Student: The target is an ESAT-6-like protein from Bacillales: MNSSHVRALARVFQTASDDIKTEEFKLKQSVQNHADEWKGKARDKFDSALEEAGVLFQRHSDNLYNISRELESAANEVDRVREEIERQRELERLARLKER

The starting minibinder is: LEEEEEEEEEEDLAEVLEKIIKKLLKIPEEIVEAFSNMPDLPQYKDKVKEAFRDLVDAIKKLAKVAGIDVEDIEEEFDKYLKKL

The predicted pose of the binder on its target:
Amino acid sequence: MNSSHVRALARVFQTASDDIKTEEFKLKQSVQNHADEWKGKARDKFDSALEEAGVLFQRHSDNLYNISRELESAANEVDRVREEIERQRELERLARLKER
Amino acid sequence: LEEEEEEEEEEDLAEVLEKIIKKLLKIPEEIVEAFSNMPDLPQYKDKVKEAFRDLVDAIKKLAKVAGIDVEDIEEEFDKYLKKL
Repeated sequence: MNSSHVRALARVFQTASDDIKTEEFKLKQSVQNHADEWKGKARDKFDSALEEAGVLFQRHSDNLYNISRELESAANEVDRVREEIERQRELERLARLKER
Repeated sequence: LEEEEEEEEEEDLAEVLEKIIKKLLKIPEEIVEAFSNMPDLPQYKDKVKEAFRDLVDAIKKLAKVAGIDVEDIEEEFDKYLKKL
């Protein structure tokens, strides 16, 4: 597993999270721009469905963002463990030199 | 981008919804492609599948009210789930 590849995947999820929010915003704007085309019962049903869908869009976007953050943490942990292994190897090397 | 702002043509809301739904359905495709290029990350597959279900559920609610056929949406989503 390469930490830079994991970060690249995290960026894909972050972009997807942002794209969901952008498309939801465009949808809400389009509904406002077409307010006169759908009136009465059909409009009430659509407004209710849009509100329900909005909750799901927000939850979807949040889930993608959370996955992105988890991937960034995983990449950071990979780097931290590598750095610790290299530090331990250096300390062992120095300890052997001092014994001599 | 002001391109494809459909206010000049006065597209009905169902046509606008169909365009937005098509753009949203590209997101699962992009994520599956990114996963295919990565090391095995099995701990994230279930989270991704659950997130795709939320997206599909939202799209189905809007499509049902707008009179848009949802069966193609479910078929596309099932394809992406199998690739994960």

Tutor: All structures and binding effects here are computed predictions, untested by experiment.

Student: Binder Asp12 grazes target Glu37, while Ile27 meets target Ala16, Asp19 and Ile20, Met38 meets target His5 and Leu9, and Ala58 meets target Phe57. Will Asp12 to Arg, Ile27 to Phe, Met38 to Leu and Ala58 to Val let the binder engage more strongly?

Tutor: No, less strongly, the prediction says. No reliable pose emerges, so contacts cannot identify a culprit. The starting design remains our template, the best so far.

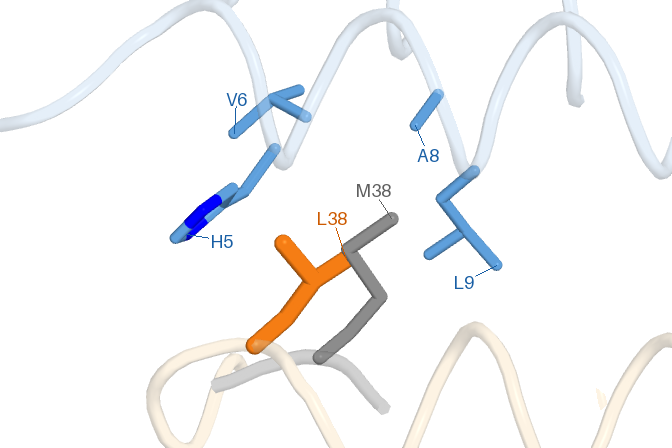
Met38 to Leu near target His5 and Leu9, with the old side chain gray, the new orange and target residues blue. In every panel, a dashed line is a polar contact in that particular model; the text counts only contacts that most of the models share.

Student: Binder Asp40 brushes target Met1, and Ala58 sits against target Ala53, Leu56 and Phe57. Are Asp40 to Asn and Ala58 to Ile likely to make it stickier?

Tutor: No, predicted binding is about unchanged, so the template stays. Ile58 trades target Ala53 for His60, while binder Leu17 and Leu62 lose target Phe46. The bulk seems merely to redistribute packing.

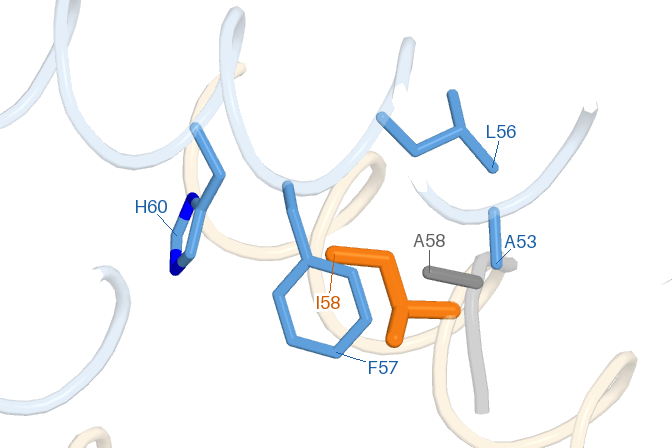
Ala58 to Ile beside target Ala53, Leu56, Phe57 and His60.

Student: Binder Glu11's backbone hydrogen-bonds to target His34, and Leu24 touches target Ile20, Glu23 and Phe57. Is Glu11 to Ile with Leu24 to Pro an upgrade or a downgrade?

Tutor: Neither; it is modelled as a sideways move and is not kept. Ile11 has no lasting contact, and Pro24 retains only target Ile20. Proline usually strains helices, and the contacts don't explain this tolerance.

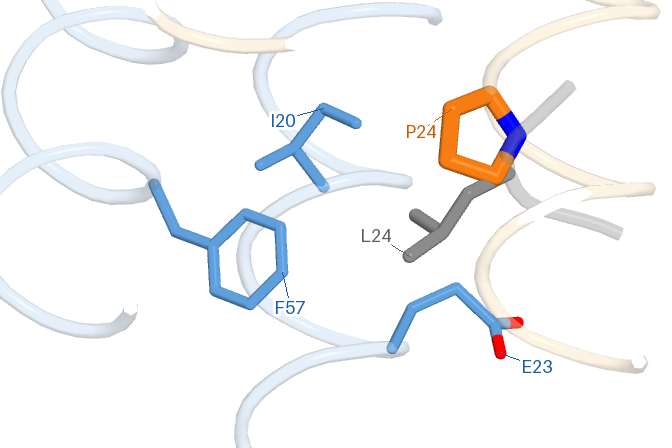
Leu24 to Pro beside target Ile20, Glu23 and Phe57.

Student: Binder Leu13 rests on target Val31 and Trp38, and Met38 on target His5 and Leu9. Evaluate Leu13 to Ala with Met38 to Asn.

Tutor: It probably matches the template in computed binding, so we keep neither mutation. Ala13 holds only target Trp38, and Asn38 just skims its former partners, suggesting the lost packing contributes little here.

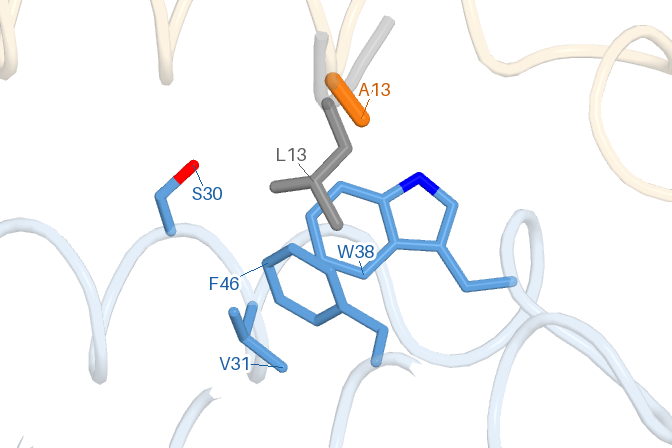
Leu13 to Ala near target Val31, Trp38 and Phe46.

Student: Binder Glu10 grazes target His34, and Tyr44 lies against target Glu70 and Leu71. Could Glu10 to Met with Tyr44 to Phe weaken the interaction?

Tutor: Unlikely; it is expected to strengthen it, and this variant becomes the template. Met10 reaches target Ala42, binder Asp12 gains target Trp38, and Phe44 keeps tyrosine's partners. Less polar side chains may suit both sites, though neither mutation is isolated.

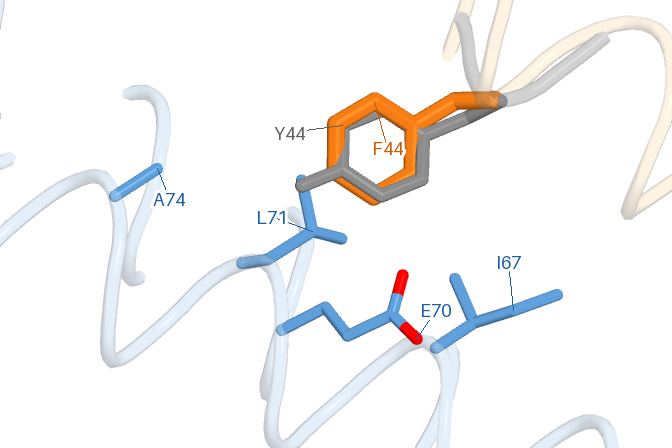
Tyr44 to Phe beside target Ile67, Glu70 and Leu71.

Student: Binder Ala34 touches target Val12, Lys61 forms a salt bridge with target Glu52, and Leu62 and Val65 share target Phe46 and Ala49. Will Ala34 to Glu, Lys61 to Ile, Leu62 to Met and Val65 to Phe engage the target more strongly?

Tutor: Yes, more strongly by prediction, and all four join the template. Ile61 gives up the salt bridge to lie on target Ala49, Glu52 and Ala53, while the others keep most partners. Nonpolar bulk plausibly covers this alanine-rich stretch better, but the credit belongs to the set.

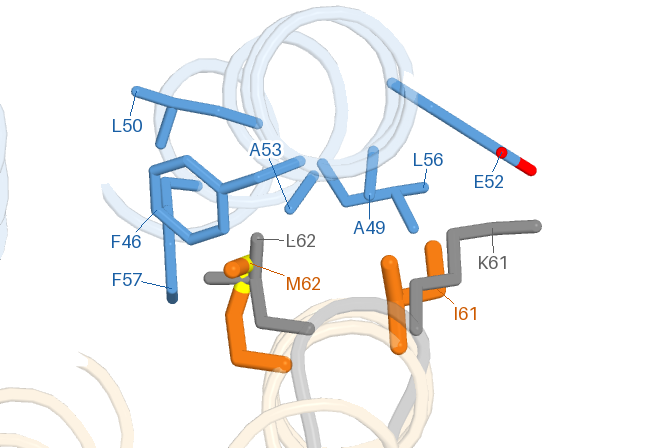
Leu62 to Met and Lys61 to Ile near target Phe46, Ala49, Glu52 and Ala53.

Student: Binder Ile27 nestles against target Ala16, Asp19 and Ile20, and Ala51's backbone hydrogen-bonds to target His60. Is Ile27 to Phe with Ala51 to Leu likely to be stickier?

Tutor: No, it is predicted to be far less sticky. There is no trustworthy pose, so crowding by either larger side chain is only a guess.

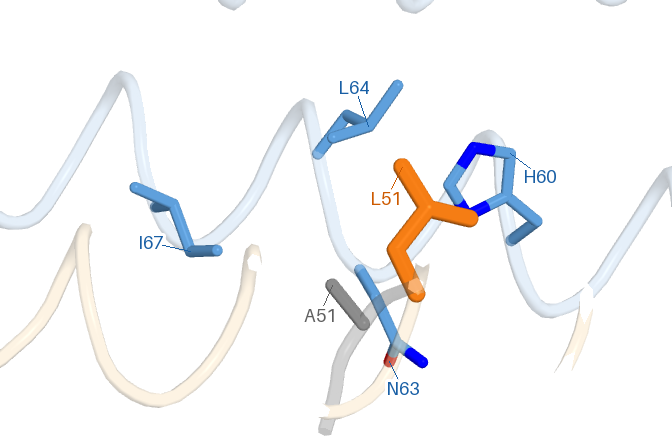
Ala51 to Leu, overlaid on the template's pose, near target His60, Asn63, Leu64 and Ile67.

Student: Now pair Ile27 to Phe, at that same site, with Ile61 to His, where isoleucine covers target Ala49, Glu52 and Ala53. Upgrade or downgrade?

Tutor: A large predicted downgrade, again without a dependable pose. Every variant with binder Phe27 has fared worse, hinting that the ring fits poorly, though a polar His61 could also hurt.

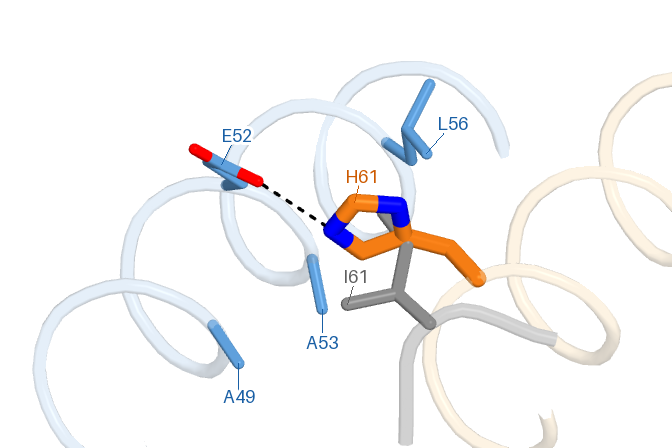
Ile61 to His beside target Ala49, Glu52, Ala53 and Leu56.

Student: Binder Phe35 contacts target Leu9 and Phe13, Phe44 covers target Ile67, Glu70 and Leu71, Asp54 pairs with target Arg59, and Leu55 meets target Phe57 and His60. Evaluate Phe35 to Ile, Phe44 to Gln, Asp54 to Ala and Leu55 to His.

Tutor: The variant is expected to underperform the template by far, and its placement is uncertain. Removing two phenyl rings, a leucine and a salt bridge probably strips away too much.

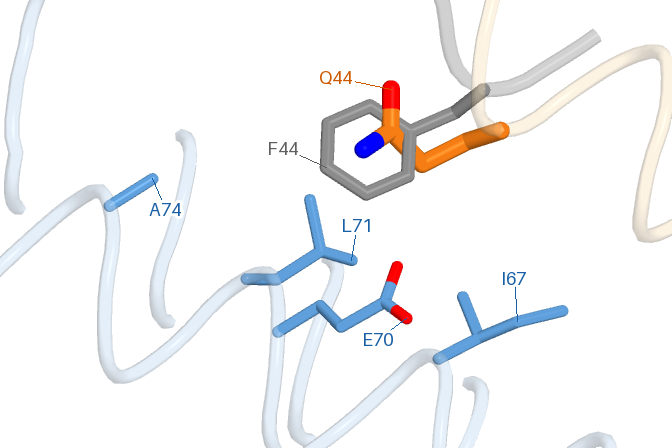
Phe44 to Gln near target Ile67, Glu70 and Leu71.

Student: Binder Met10 touches target Ala42, and Phe44 still covers target Ile67, Glu70 and Leu71. Could Met10 to Arg with Phe44 to Arg weaken the interaction?

Tutor: Yes, the prediction is that it weakens greatly, with no convincing pose. Despite nearby target Glu70, putting charges against largely nonpolar partners is probably costly.

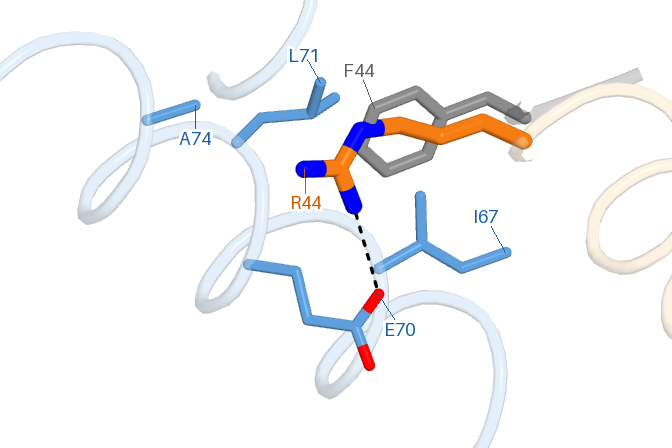
Phe44 to Arg near target Ile67, Glu70 and Leu71.

Student: Binder Asp12 now only skims target Trp38, and binder Ile20 leans on target Leu27. Will Asp12 to His with Ile20 to Thr engage more strongly?

Tutor: No, about as strongly as modelled, so the template stands. Thr20 still reaches target Leu27, and His12 grazes target His34. Binder Leu13 gains target Val31, perhaps offsetting contacts lost by binder Glu9 and Met10.

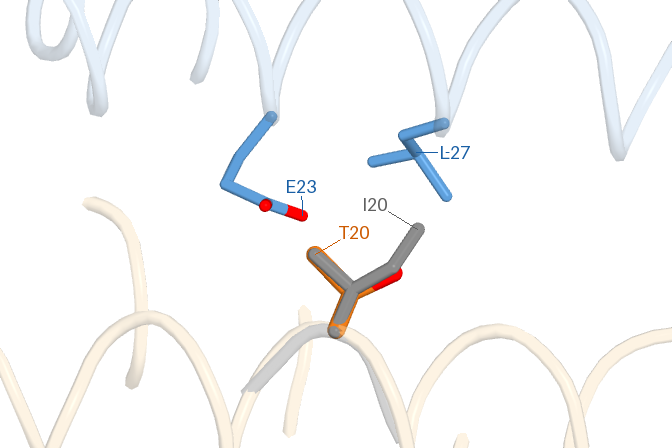
Binder Ile20 to Thr beside target Glu23 and Leu27.

Student: Binder Leu13 touches target Trp38 and Phe46, and Ala51 has its backbone bond to target His60. Are Leu13 to Tyr and Ala51 to Asn likely to make it stickier?

Tutor: No, it is computed to be less sticky. Asn51 adds hydrogen bonds to target His60 and Asn63, but Tyr13 leaves target Phe46 for Val31 and His34, and binder Glu9 loses its bond to target Lys39. The new bonds may not repay those losses.

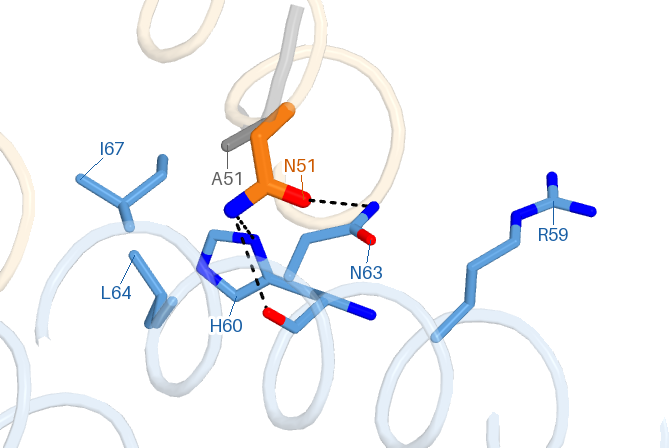
Ala51 to Asn near target His60, Asn63 and Leu64.

Student: Binder Glu9 touches target Glu37 and Trp38 and hydrogen-bonds to target Lys39's backbone. Binder Asp40 has no steady partner, while Leu13 and Ala51 sit as before. Are Glu9 to Phe, Leu13 to Ser, Asp40 to Gln and Ala51 to Leu an upgrade or a downgrade?

Tutor: A steep predicted downgrade. Phe9 spreads over target Trp38, Ala42, Arg43 and Phe46 but loses the hydrogen bond, and Ser13 loses target Trp38. Leu51 adds packing, yet binder Lys47 and Asp54 lose some, so its bulk may displace neighbours.

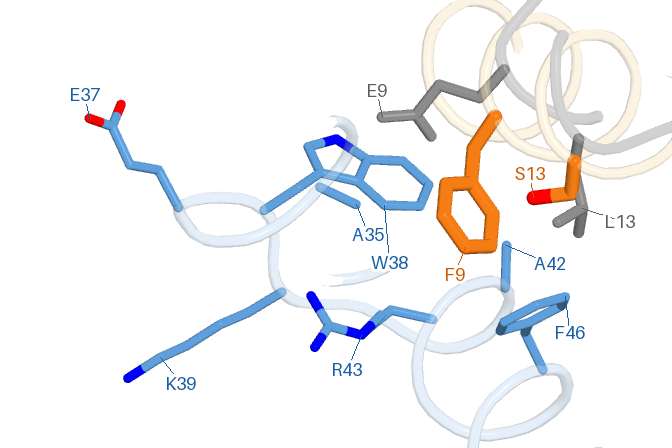
Glu9 to Phe and Leu13 to Ser near target Trp38, Lys39, Ala42 and Phe46.

Student: Binder Val16 lightly contacts target Leu27 and Ser30, and Ala51 still bonds to target His60. Evaluate Val16 to Trp with Ala51 to Tyr.

Tutor: It probably falls far below the template in computed binding. Trp16 settles on target Leu27, Ser30 and Val31, and Tyr51 on target Asn63 and Ile67, but binder Lys47 stops resting on target Ile67 and Glu70. Again, enlarging Ala51 may disturb the fit.

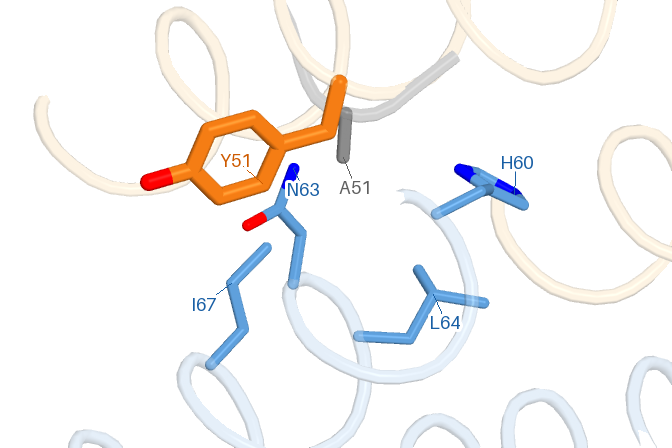
Ala51 to Tyr beside target His60, Asn63, Leu64 and Ile67.

Student: Binder Glu9 has its contacts with target Glu37, Trp38 and Lys39, while Leu41 hardly reaches target Leu9 and Leu71. Could Glu9 to Ser with Leu41 to Val weaken the interaction?

Tutor: Unlikely; it is predicted to strengthen it greatly, making this the template. Ser9 keeps the bond to target Lys39's backbone, Val41 tucks against target Met1, Val6 and Leu71, and binder Met10 gains target Trp38 and Arg43. Either shorter side chain, or both, may allow closer seating.

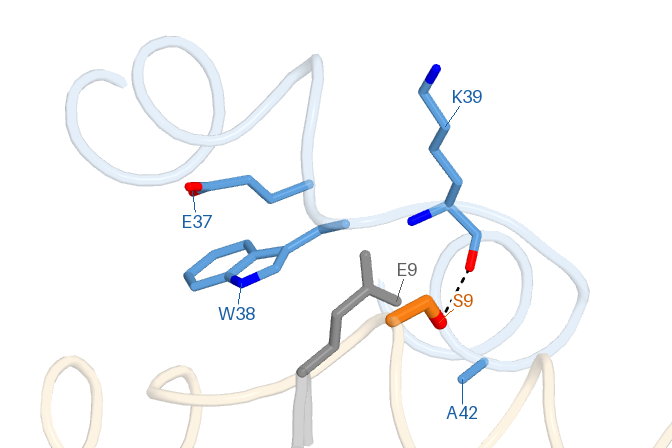
Glu9 to Ser beside target Glu37, Trp38, Lys39 and Ala42.

Student: Binder Leu24 and Leu55 share target Phe57, Phe35 meets target Leu9 and Phe13, and Phe52 meets target His60. Will Leu24 to Ile, Phe35 to Ala, Phe52 to Val and Leu55 to Val engage more strongly?

Tutor: No, much less strongly by prediction, and no credible pose remains. All four stay nonpolar, so size and shape probably matter here too.

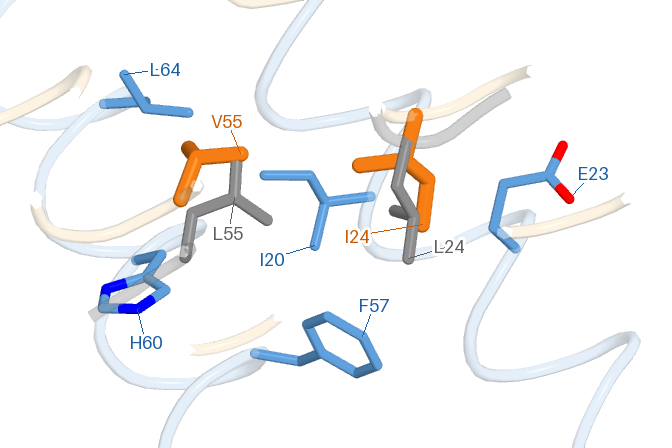
Leu24 to Ile and Leu55 to Val near target Ile20, Phe57 and His60.

Student: Binder Met10 now contacts target Trp38, Ala42, Arg43 and Phe46. Binder Ile20, Lys23 and Ala58 touch target Leu27, Glu23 and Phe57, respectively. Are Met10 to Tyr, Ile20 to Arg, Lys23 to Thr and Ala58 to Tyr likely to make it stickier?

Tutor: No, it is expected to be far less sticky. Arg20 forms a salt bridge with target Glu23 but approaches the target's positive Lys26. Tyr10 bonds to target Lys39's backbone yet keeps only Ala42 of methionine's partners, and binder Leu55 loses target Phe57. Lost packing probably outweighs the polar gains.

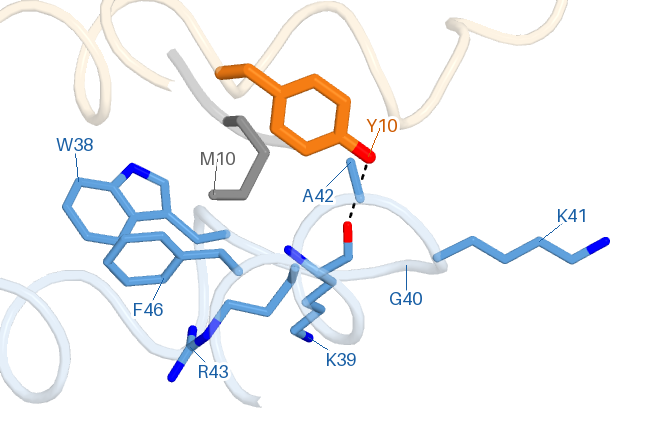
Met10 to Tyr near target Trp38, Lys39, Ala42 and Phe46.

Student: Binder Leu24 touches target Glu23 and Phe57, and Ile31 spans target Phe13, Ala16 and Leu64. Is Leu24 to Met with Ile31 to Ala an upgrade or a downgrade?

Tutor: A modelled downgrade. Met24 adds target Ile20 and Glu24, but Ala31 keeps only target Phe13. Since binder position 24 tolerates even proline in an earlier variant, a gap at 31 is the likelier cause.

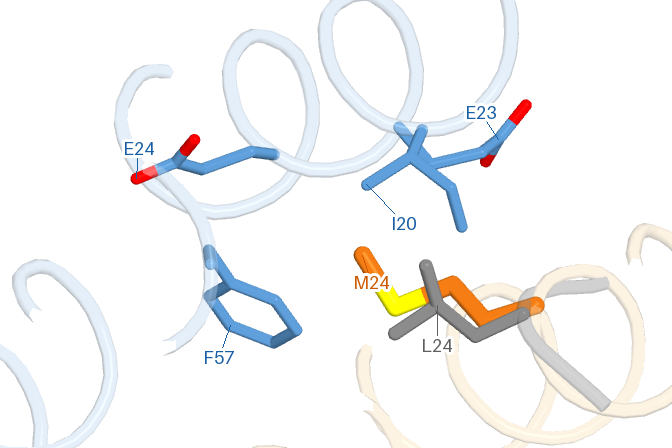
Leu24 to Met beside target Ile20, Glu23, Glu24 and Phe57.

Student: Which design comes out best?

Tutor: The one carrying Glu9 to Ser, Glu10 to Met, Ala34 to Glu, Leu41 to Val, Tyr44 to Phe, Lys61 to Ile, Leu62 to Met and Val65 to Phe, predicted to bind far better than the start: LEEEEEEESMEDLAEVLEKIIKKLLKIPEEIVEEFSNMPDVPQFKDKVKEAFRDLVDAIKIMAKFAGIDVEDIEEEFDKYLKKL

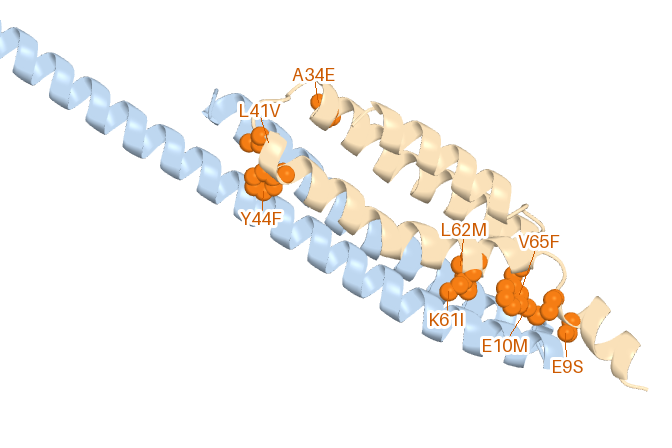
The final complex, with the target pale blue, the binder pale orange and side chains differing from the start as orange spheres.

Student: What does this target want from a binder?

Tutor: The predictions favor a long, fitted nonpolar face, though no mutation is assessed alone. Centrally, they favor binder Ile27, Ile31, Phe35 and Leu55 over target Phe13, Ala16, Ile20 and Phe57. At one end, they favor binder Met10, Ile61, Met62 and Phe65 across target Trp38, Phe46 and nearby alanines. At the other, they favor the binder's compact Val41 and aromatic Phe44 against target Leu71.

The favored polar contacts include a small Ser9 bonding to target Lys39's backbone and Asp54 pairing with target Arg59, with binder Ala51 left small beside target His60. In the binder, the predictions argue against phenylalanine at 27, arginine at 10 and 44, shrinking the central side chains, and adding contacts at the expense of existing packing.